User: The target is an N-acetylmuramoyl-L-alanine amidase from Alphaproteobacteria.

Target sequence: MQFNTSYASSNYNDRPCDITHIVLHYTDLPTAADSIAILCDVKRQVSAHYLIDYDGSIYNLVPDEKRAWHAGVSTWQGRDNVNDYSIGIEIQNKGTLVTPVEPYAIEQMNALVKLLKYLTMLHNIQPHNIIGHSDVAPGRKIDPGEHFDWHWLKEKGFGKCLI

Starting minibinder sequence: MLRFKVIFTYNNGKHRVIEKLRAIPDELTEEFVIELFELFVELKVPDDEKDYKVYSVDVQPNHVVLKAINRTLNPISYARLELIRQN

Modelled complex:
Amino acid sequence: MQFNTSYASSNYNDRPCDITHIVLHYTDLPTAADSIAILCDVKRQVSAHYLIDYDGSIYNLVPDEKRAWHAGVSTWQGRDNVNDYSIGIEIQNKGTLVTPVEPYAIEQMNALVKLLKYLTMLHNIQPHNIIGHSDVAPGRKIDPGEHFDWHWLKEKGFGKCLI
Amino acid sequence: MLRFKVIFTYNNGKHRVIEKLRAIPDELTEEFVIELFELFVELKVPDDEKDYKVYSVDVQPNHVVLKAINRTLNPISYARLELIRQN
């Protein structure tokens, strides 16, 4: 599966520092097309670097070296403005739109691991610095949700420390 | 922390991807370079063109060159991963 670069977001600015973290999100939208439309809409003022569709297809929407607008008001381990130093990955998932929650497809999770290997090698990102939107915006955001299998991801060598 | 320009080409140079890489000197091994190349192929190359086999890896402190060949394509196609130290 190759990166799809057919869609580009202009919702970004310059980073003030090096990339050290990755933040995982779910889209909370029905389709990848819906998600791309929002993430690339100049009026919405939101973006992410990558989107992983239901089938594991990876879209690269913002260059890694640019600051995408994915984390919002955020803090991690006493450091604010998580967008400044992180890559945002949106995983296509209906999130709160459905009950019961829709699991992440194995194709998506396998694509995520490949993408994480690539990004951590390229940017020298420590594997434990892969975190959830809910971790950096507690009380405000819940994604990637309780249905995201952090234990499985940890067995693949990635992810925050589990309690 | 060393900084490199990454130049990945495939299909005899018809397609070119440029990235930035940061690495600690001890991490830049032949195995690391081969694994990075395989990820570029997996993530950047169309599914029907991915059968590149590495045949040369030259790792120097300021310059890395990996070369690969895909013999299943017509014409036979070459890919290259090059790291050029920037600092």

All structures and binding outcomes here are computed predictions, with no experiments behind them.

What does the binder mutation E19W do?

Reply: E19W is predicted to destabilize the complex greatly. E19, on the binder's second strand, rests against target L122 and lies near the like-charged target D64. Removing that repulsion might seem helpful, but with tryptophan the binder can no longer be placed reliably on the target. The indole may be too bulky, though there are no dependable new contacts to confirm this. The starting design remains the parent sequence.

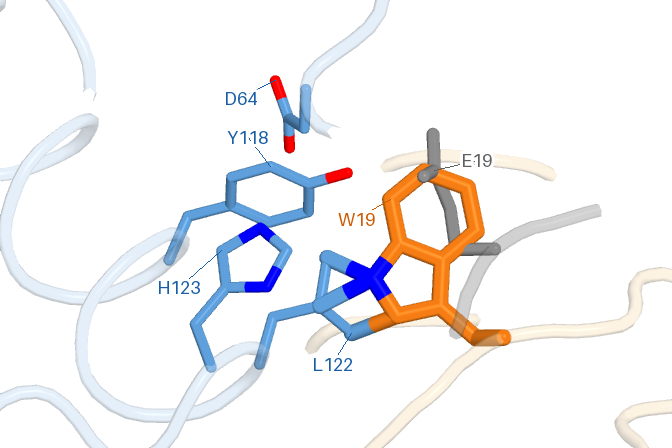
Binder mutation E19W, with the old side chain in gray, the new one in orange, and target D64, Y118, L122 and H123 in blue. These views use one predicted model apiece and draw its polar contacts as dashes; the discussion ignores those that don't recur across predictions.

User: How does K44R fare?

Reply: It is predicted to stabilize the complex, and it joins the parent sequence. K44, on the binder's first helix, lies against target F3 and Y118. Arginine stays against F3 and forms a hydrogen bond with Y118. Its guanidinium group probably reaches the tyrosine more readily, while the side chain remains flexible and positively charged.

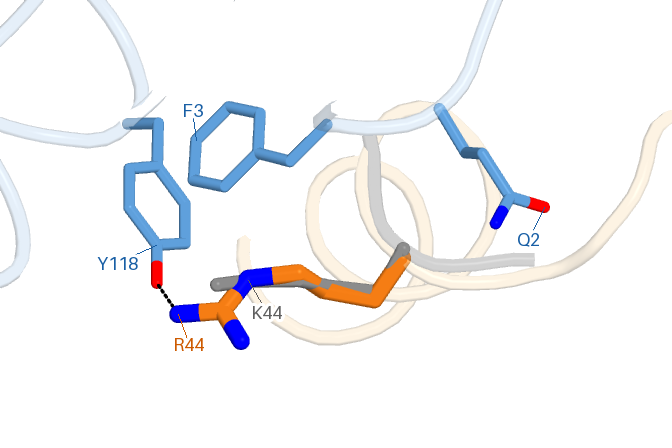
Binder mutation K44R beside target Q2, F3 and Y118.

User: What happens with D47L?

Reply: The prediction is a strongly destabilized complex, so D47 stays. This binder loop residue only grazes target M1 and Q2, and leucine finds no lasting contact. Elsewhere, binder R22 loses its packing against target H123. Leaving a hydrophobic side chain without a partner may be unfavorable, but the local contacts do not explain so large an effect.

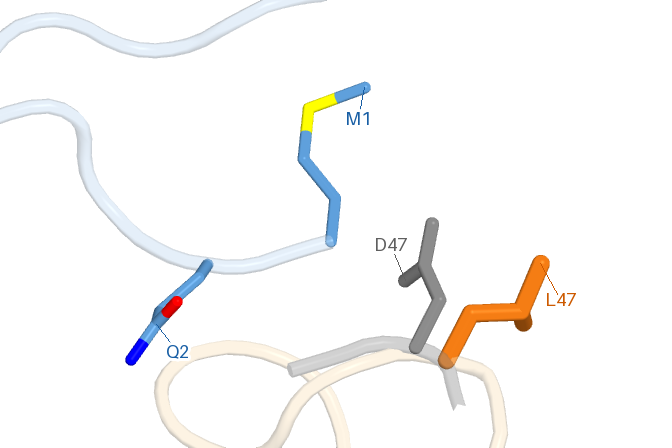
Binder mutation D47L with target M1 and Q2.

User: What about R44Y?

Reply: Tyrosine here is predicted to destabilize the complex severely, and the parent sequence keeps R44. Like arginine, it touches target F3 and hydrogen bonds to target Y118, and it adds packing against Y118. However, the neighboring binder L43 loses contact with target K114. The hydrogen bond alone is evidently not enough. The rigid ring may shift this part of the helix, or the positive charge may matter.

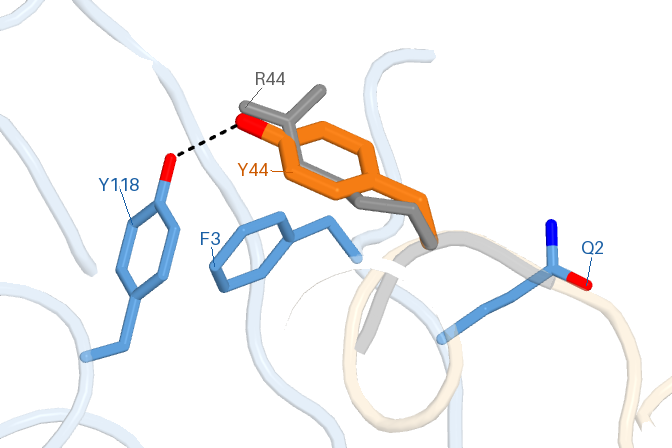
Binder mutation R44Y near target Q2, F3 and Y118.

User: How does a trial of P46Q turn out?

Reply: A large destabilization is predicted. P46 sits in the binder loop after the first helix and touches target Q2, whereas the glutamine variant has no trustworthy bound arrangement. Proline restricts the backbone, so it may hold this loop in a shape that suits the start of the target chain. The mutation is dropped.

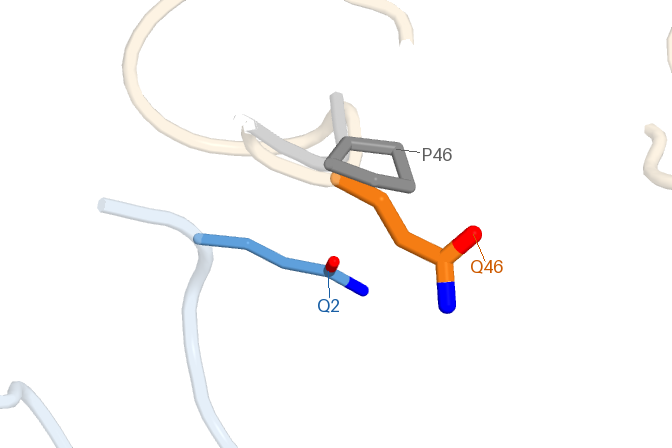
Binder mutation P46Q next to target Q2.

User: And P46Y at the same position?

Reply: It too is predicted to destabilize the complex greatly, so proline stays. Tyrosine still touches target Q2, but binder R22 loses its hydrogen bonds to the backbone of target I19 and H123, along with its packing against H123. The results for glutamine and tyrosine together suggest that proline's effect on loop shape matters more than simply touching Q2.

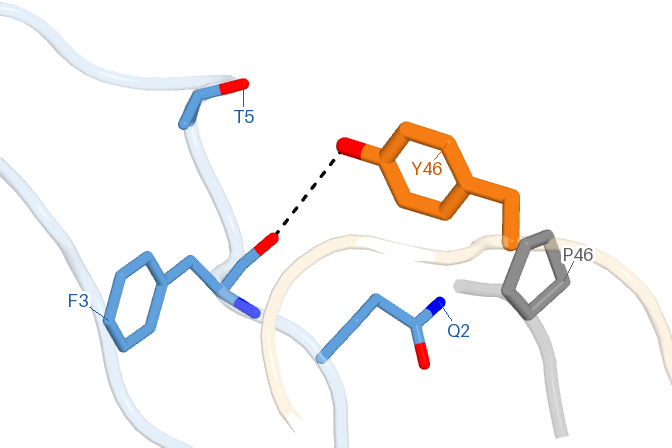
Binder mutation P46Y with target Q2, F3 and T5.

User: What is the effect of F32M?

Reply: F32M is predicted to destabilize the complex and is not carried forward. F32, on the binder's first helix, leans on target M121. Methionine does the same, and binder L39 gains a contact with M121, so there is no lost contact to explain the result. A flat, rigid ring may offer M121 a better surface than a flexible chain does.

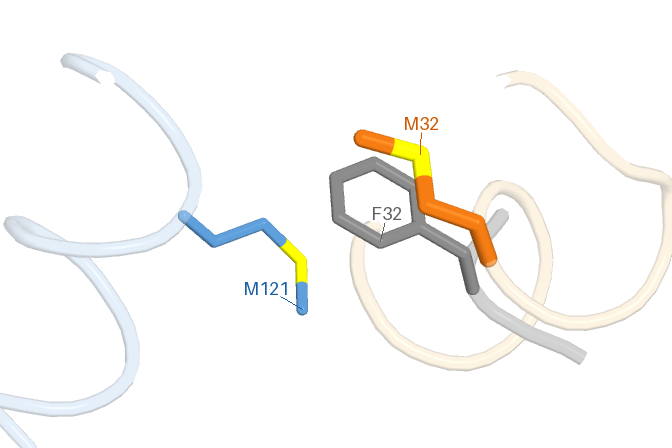
Binder mutation F32M beside target M121.

User: What does L43F do?

Reply: The complex is predicted to be stabilized, and the parent sequence now carries K44R/L43F. L43, on the binder's first helix, sits among target F3, K114 and Y118, with a main-chain hydrogen bond to F3. Phenylalanine preserves all of this and also reaches target I58 and L115, while binder R44 gains a backbone hydrogen bond to target Q2. The larger ring appears to fill a mostly hydrophobic pocket that leucine only partly occupies.

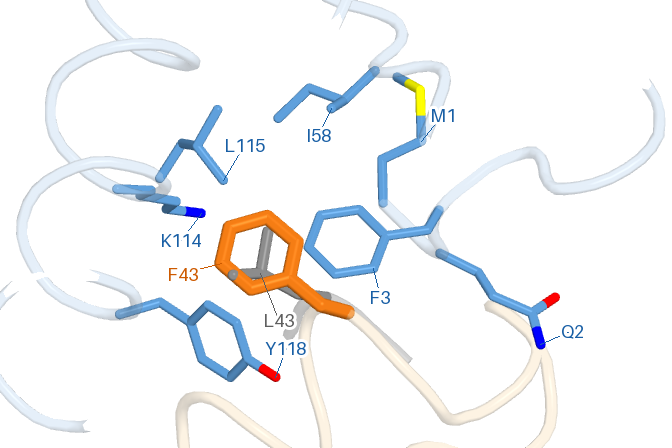
Binder mutation L43F among target F3, I58, K114, L115 and Y118.

User: How does R22K compare with that parent sequence?

Reply: Predicted stability is essentially unchanged, and R22 is retained. On the binder's second strand, arginine touches target D18 and H123 and hydrogen bonds to the backbone of target I19 and H123. Lysine gives up the hydrogen bond to H123 but forms a salt bridge with D18. It keeps the bond to I19, the packing against H123 and a main-chain hydrogen bond with target L122. The gain and loss plausibly cancel.

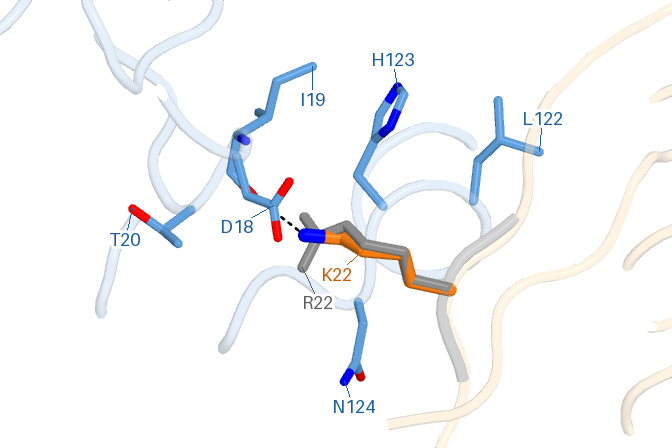
Binder mutation R22K with target D18, I19, L122 and H123.

User: What comes of L36D?

Reply: Aspartate is predicted to destabilize the complex sharply, so L36 stays. This leucine on the binder's first helix contacts target M121, and without it no reliable binding mode emerges. The likely reason is that aspartate puts a charge against a nonpolar surface, where it would have to shed water without compensation. It is also a poorer helix former than leucine.

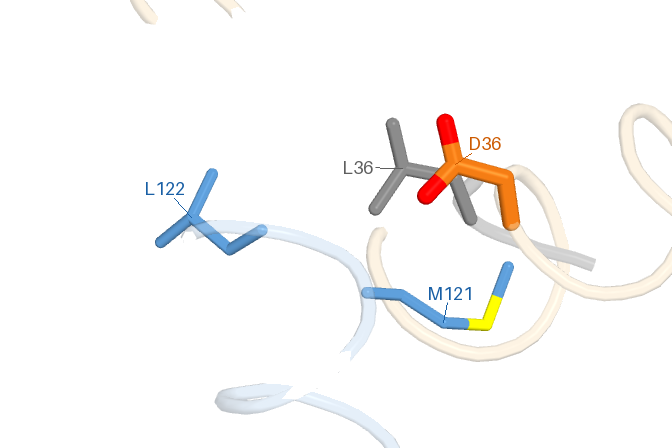
Binder mutation L36D near target M121 and L122.

User: And E35Y?

Reply: That mutation is predicted to leave the complex much less stable, and it is set aside. In the current parent sequence, E35 on the first helix lies against target K117 and M121 and forms a salt bridge with K117. Tyrosine keeps only the contact with M121, and binder L36 loses its own contact there. The position seems to need the charge pairing, and the ring may also crowd its neighbor away.

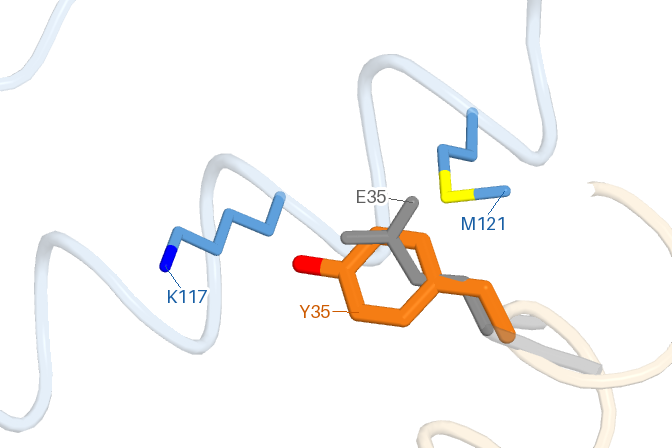
Binder mutation E35Y beside target K117 and M121.

User: What happens with F43V?

Reply: It is predicted to destabilize the complex heavily, so F43 remains. Valine keeps the main-chain hydrogen bond with target F3 and still touches target F3, K114 and Y118, but falls short of I58 and L115. Binder E35 also loses its packing and salt bridge with target K117, and binder E42 loses a hydrogen bond to the backbone of target M1. New contacts from binder L39 to target M121 and from binder D47 to target M1 do not compensate. Both leucine and valine fare worse than phenylalanine, which supports the idea that reaching deep into this pocket matters.

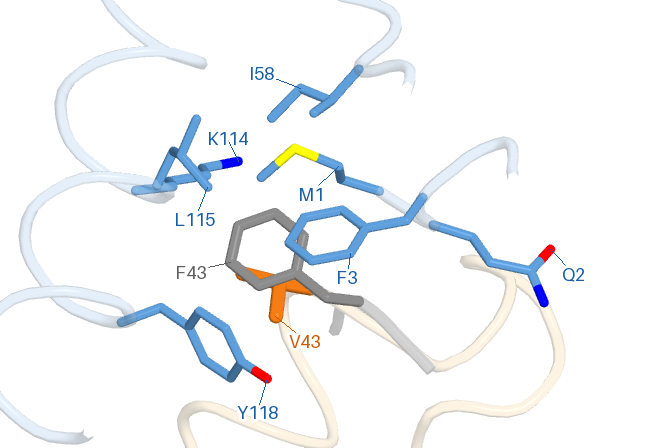
Binder mutation F43V among target F3, I58, K114, L115 and Y118.

User: How does E42F fare?

Reply: The complex is predicted to be about as stable as before, and the parent sequence keeps E42. This glutamate on the binder's first helix forms a salt bridge with target K114 and hydrogen bonds with the backbone of target M1 and Q2. Of those polar links, phenylalanine retains only the main-chain bond with M1, but its ring lies against M1 and K114. Binder L39 also gains contact with K114, while binder E35 loses packing against target K117. Nonpolar contact seems to make up for the lost polar interactions.

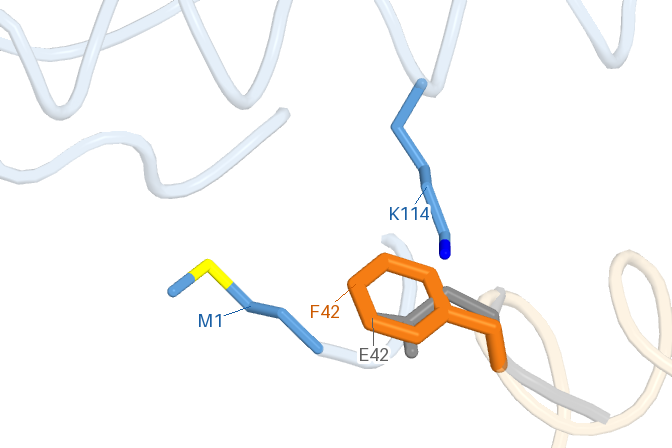
Binder mutation E42F with target M1 and K114.

User: What about L39V?

Reply: Destabilization is predicted, so L39 is kept. From the binder's first helix, leucine contacts target K117 and Y118. Valine touches these and target M121 too, and binder E19 no longer sits close to the like-charged target D64. However, binder E35 loses its packing and salt bridge with K117. The shorter, beta-branched valine suits a helix less well and may alter how it sits on the target.

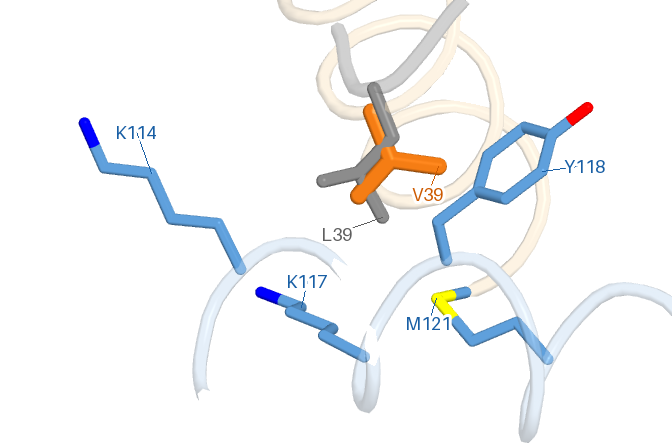
Binder mutation L39V near target K114, K117, Y118 and M121.

User: What does a trial of R3T show?

Reply: R3T is predicted neither to stabilize nor to destabilize the complex appreciably, and the parent sequence stays as it is. R3, on the binder's first strand, forms a salt bridge with target D18, while threonine makes no persistent contact. That bridge probably contributes little, as is common for charge pairs exposed to water.

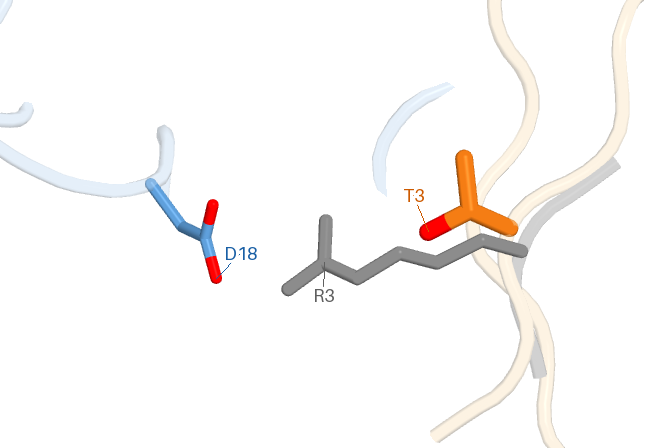
Binder mutation R3T beside target D18.

User: What is the effect of E42W?

Reply: Predicted stability stays about level, and the mutation is not adopted. Tryptophan behaves like phenylalanine here, resting against target M1 and K114 and keeping the main-chain bond with M1, while giving up glutamate's salt bridge and other hydrogen bonds. Again binder L39 gains contact with K114, and binder E35 loses packing against target K117. The position appears to have room for a large ring without rewarding it.

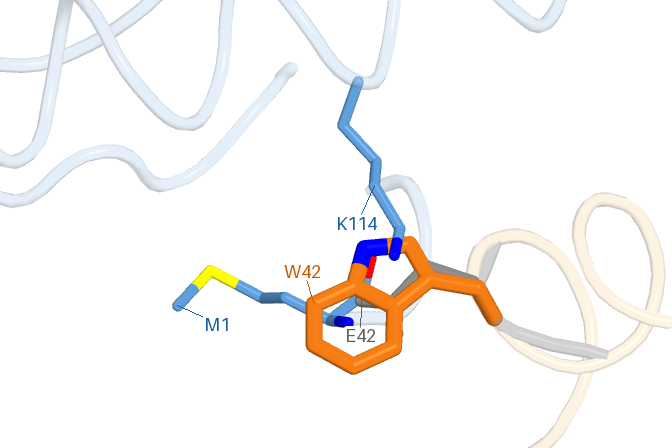
Binder mutation E42W next to target M1 and K114.

User: How does L21Y turn out?

Reply: It is predicted to destabilize the complex greatly, so L21 stays. At this position on the binder's second strand, either side chain touches target L122. With tyrosine, though, the adjacent binder R22 loses its hydrogen bonds to the backbone of target I19 and L122, and binder M1 loses contact with target N124. The longer side chain may push the strand out of hydrogen-bonding range.

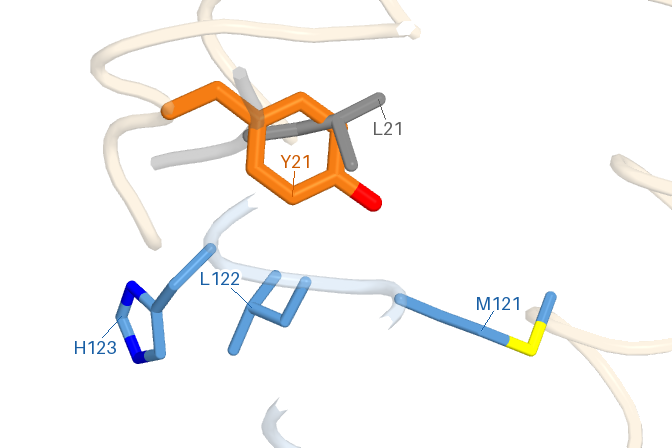
Binder mutation L21Y with target M121, L122 and H123.

User: Which design is best overall?

Reply: The best is K44R/L43F, which is predicted to form a far more stable complex than the starting design, with a confidently modelled interface.

Final sequence: MLRFKVIFTYNNGKHRVIEKLRAIPDELTEEFVIELFELFVEFRVPDDEKDYKVYSVDVQPNHVVLKAINRTLNPISYARLELIRQN

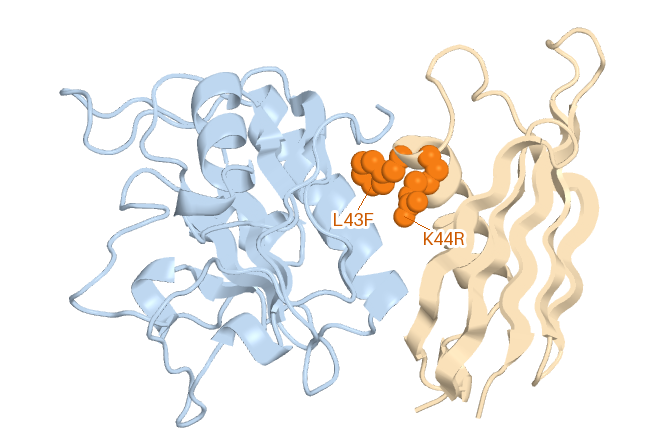
The whole final complex, with the target in pale blue, the binder in pale orange, and binder F43 and R44 as orange spheres.

User: What does this target want from a binder?

Reply: The predictions favor a helix that lays a hydrophobic face along target K114, K117, Y118, M121 and L122. Binder F32, L36, L39, F40 and F43 form that face, although no trial tests F40. Phenylalanine is favored at binder position 43, where it reaches target I58 and L115, and arginine at 44, where it hydrogen bonds to target Y118. Glutamate at 35, paired with target K117, and proline at 46 also look worth keeping.

On the binder's second strand, the predictions favor leucine at 21 against target L122, with arginine or lysine at 22 bonding to the target backbone. Other binder positions are more tolerant: 42 accepts glutamate or an aromatic ring, and 3 can do without its salt bridge.

The changes to avoid in the binder, judging by predicted stability, are a negative charge at 36, valine at 39 or 43, methionine at 32, leucine at 47 and replacement of P46. Large aromatic residues are also disfavored at 19, 21, 35 and 44. In these trials, an added ring is predicted to help only at 43, where the target appears to have a pocket to receive it.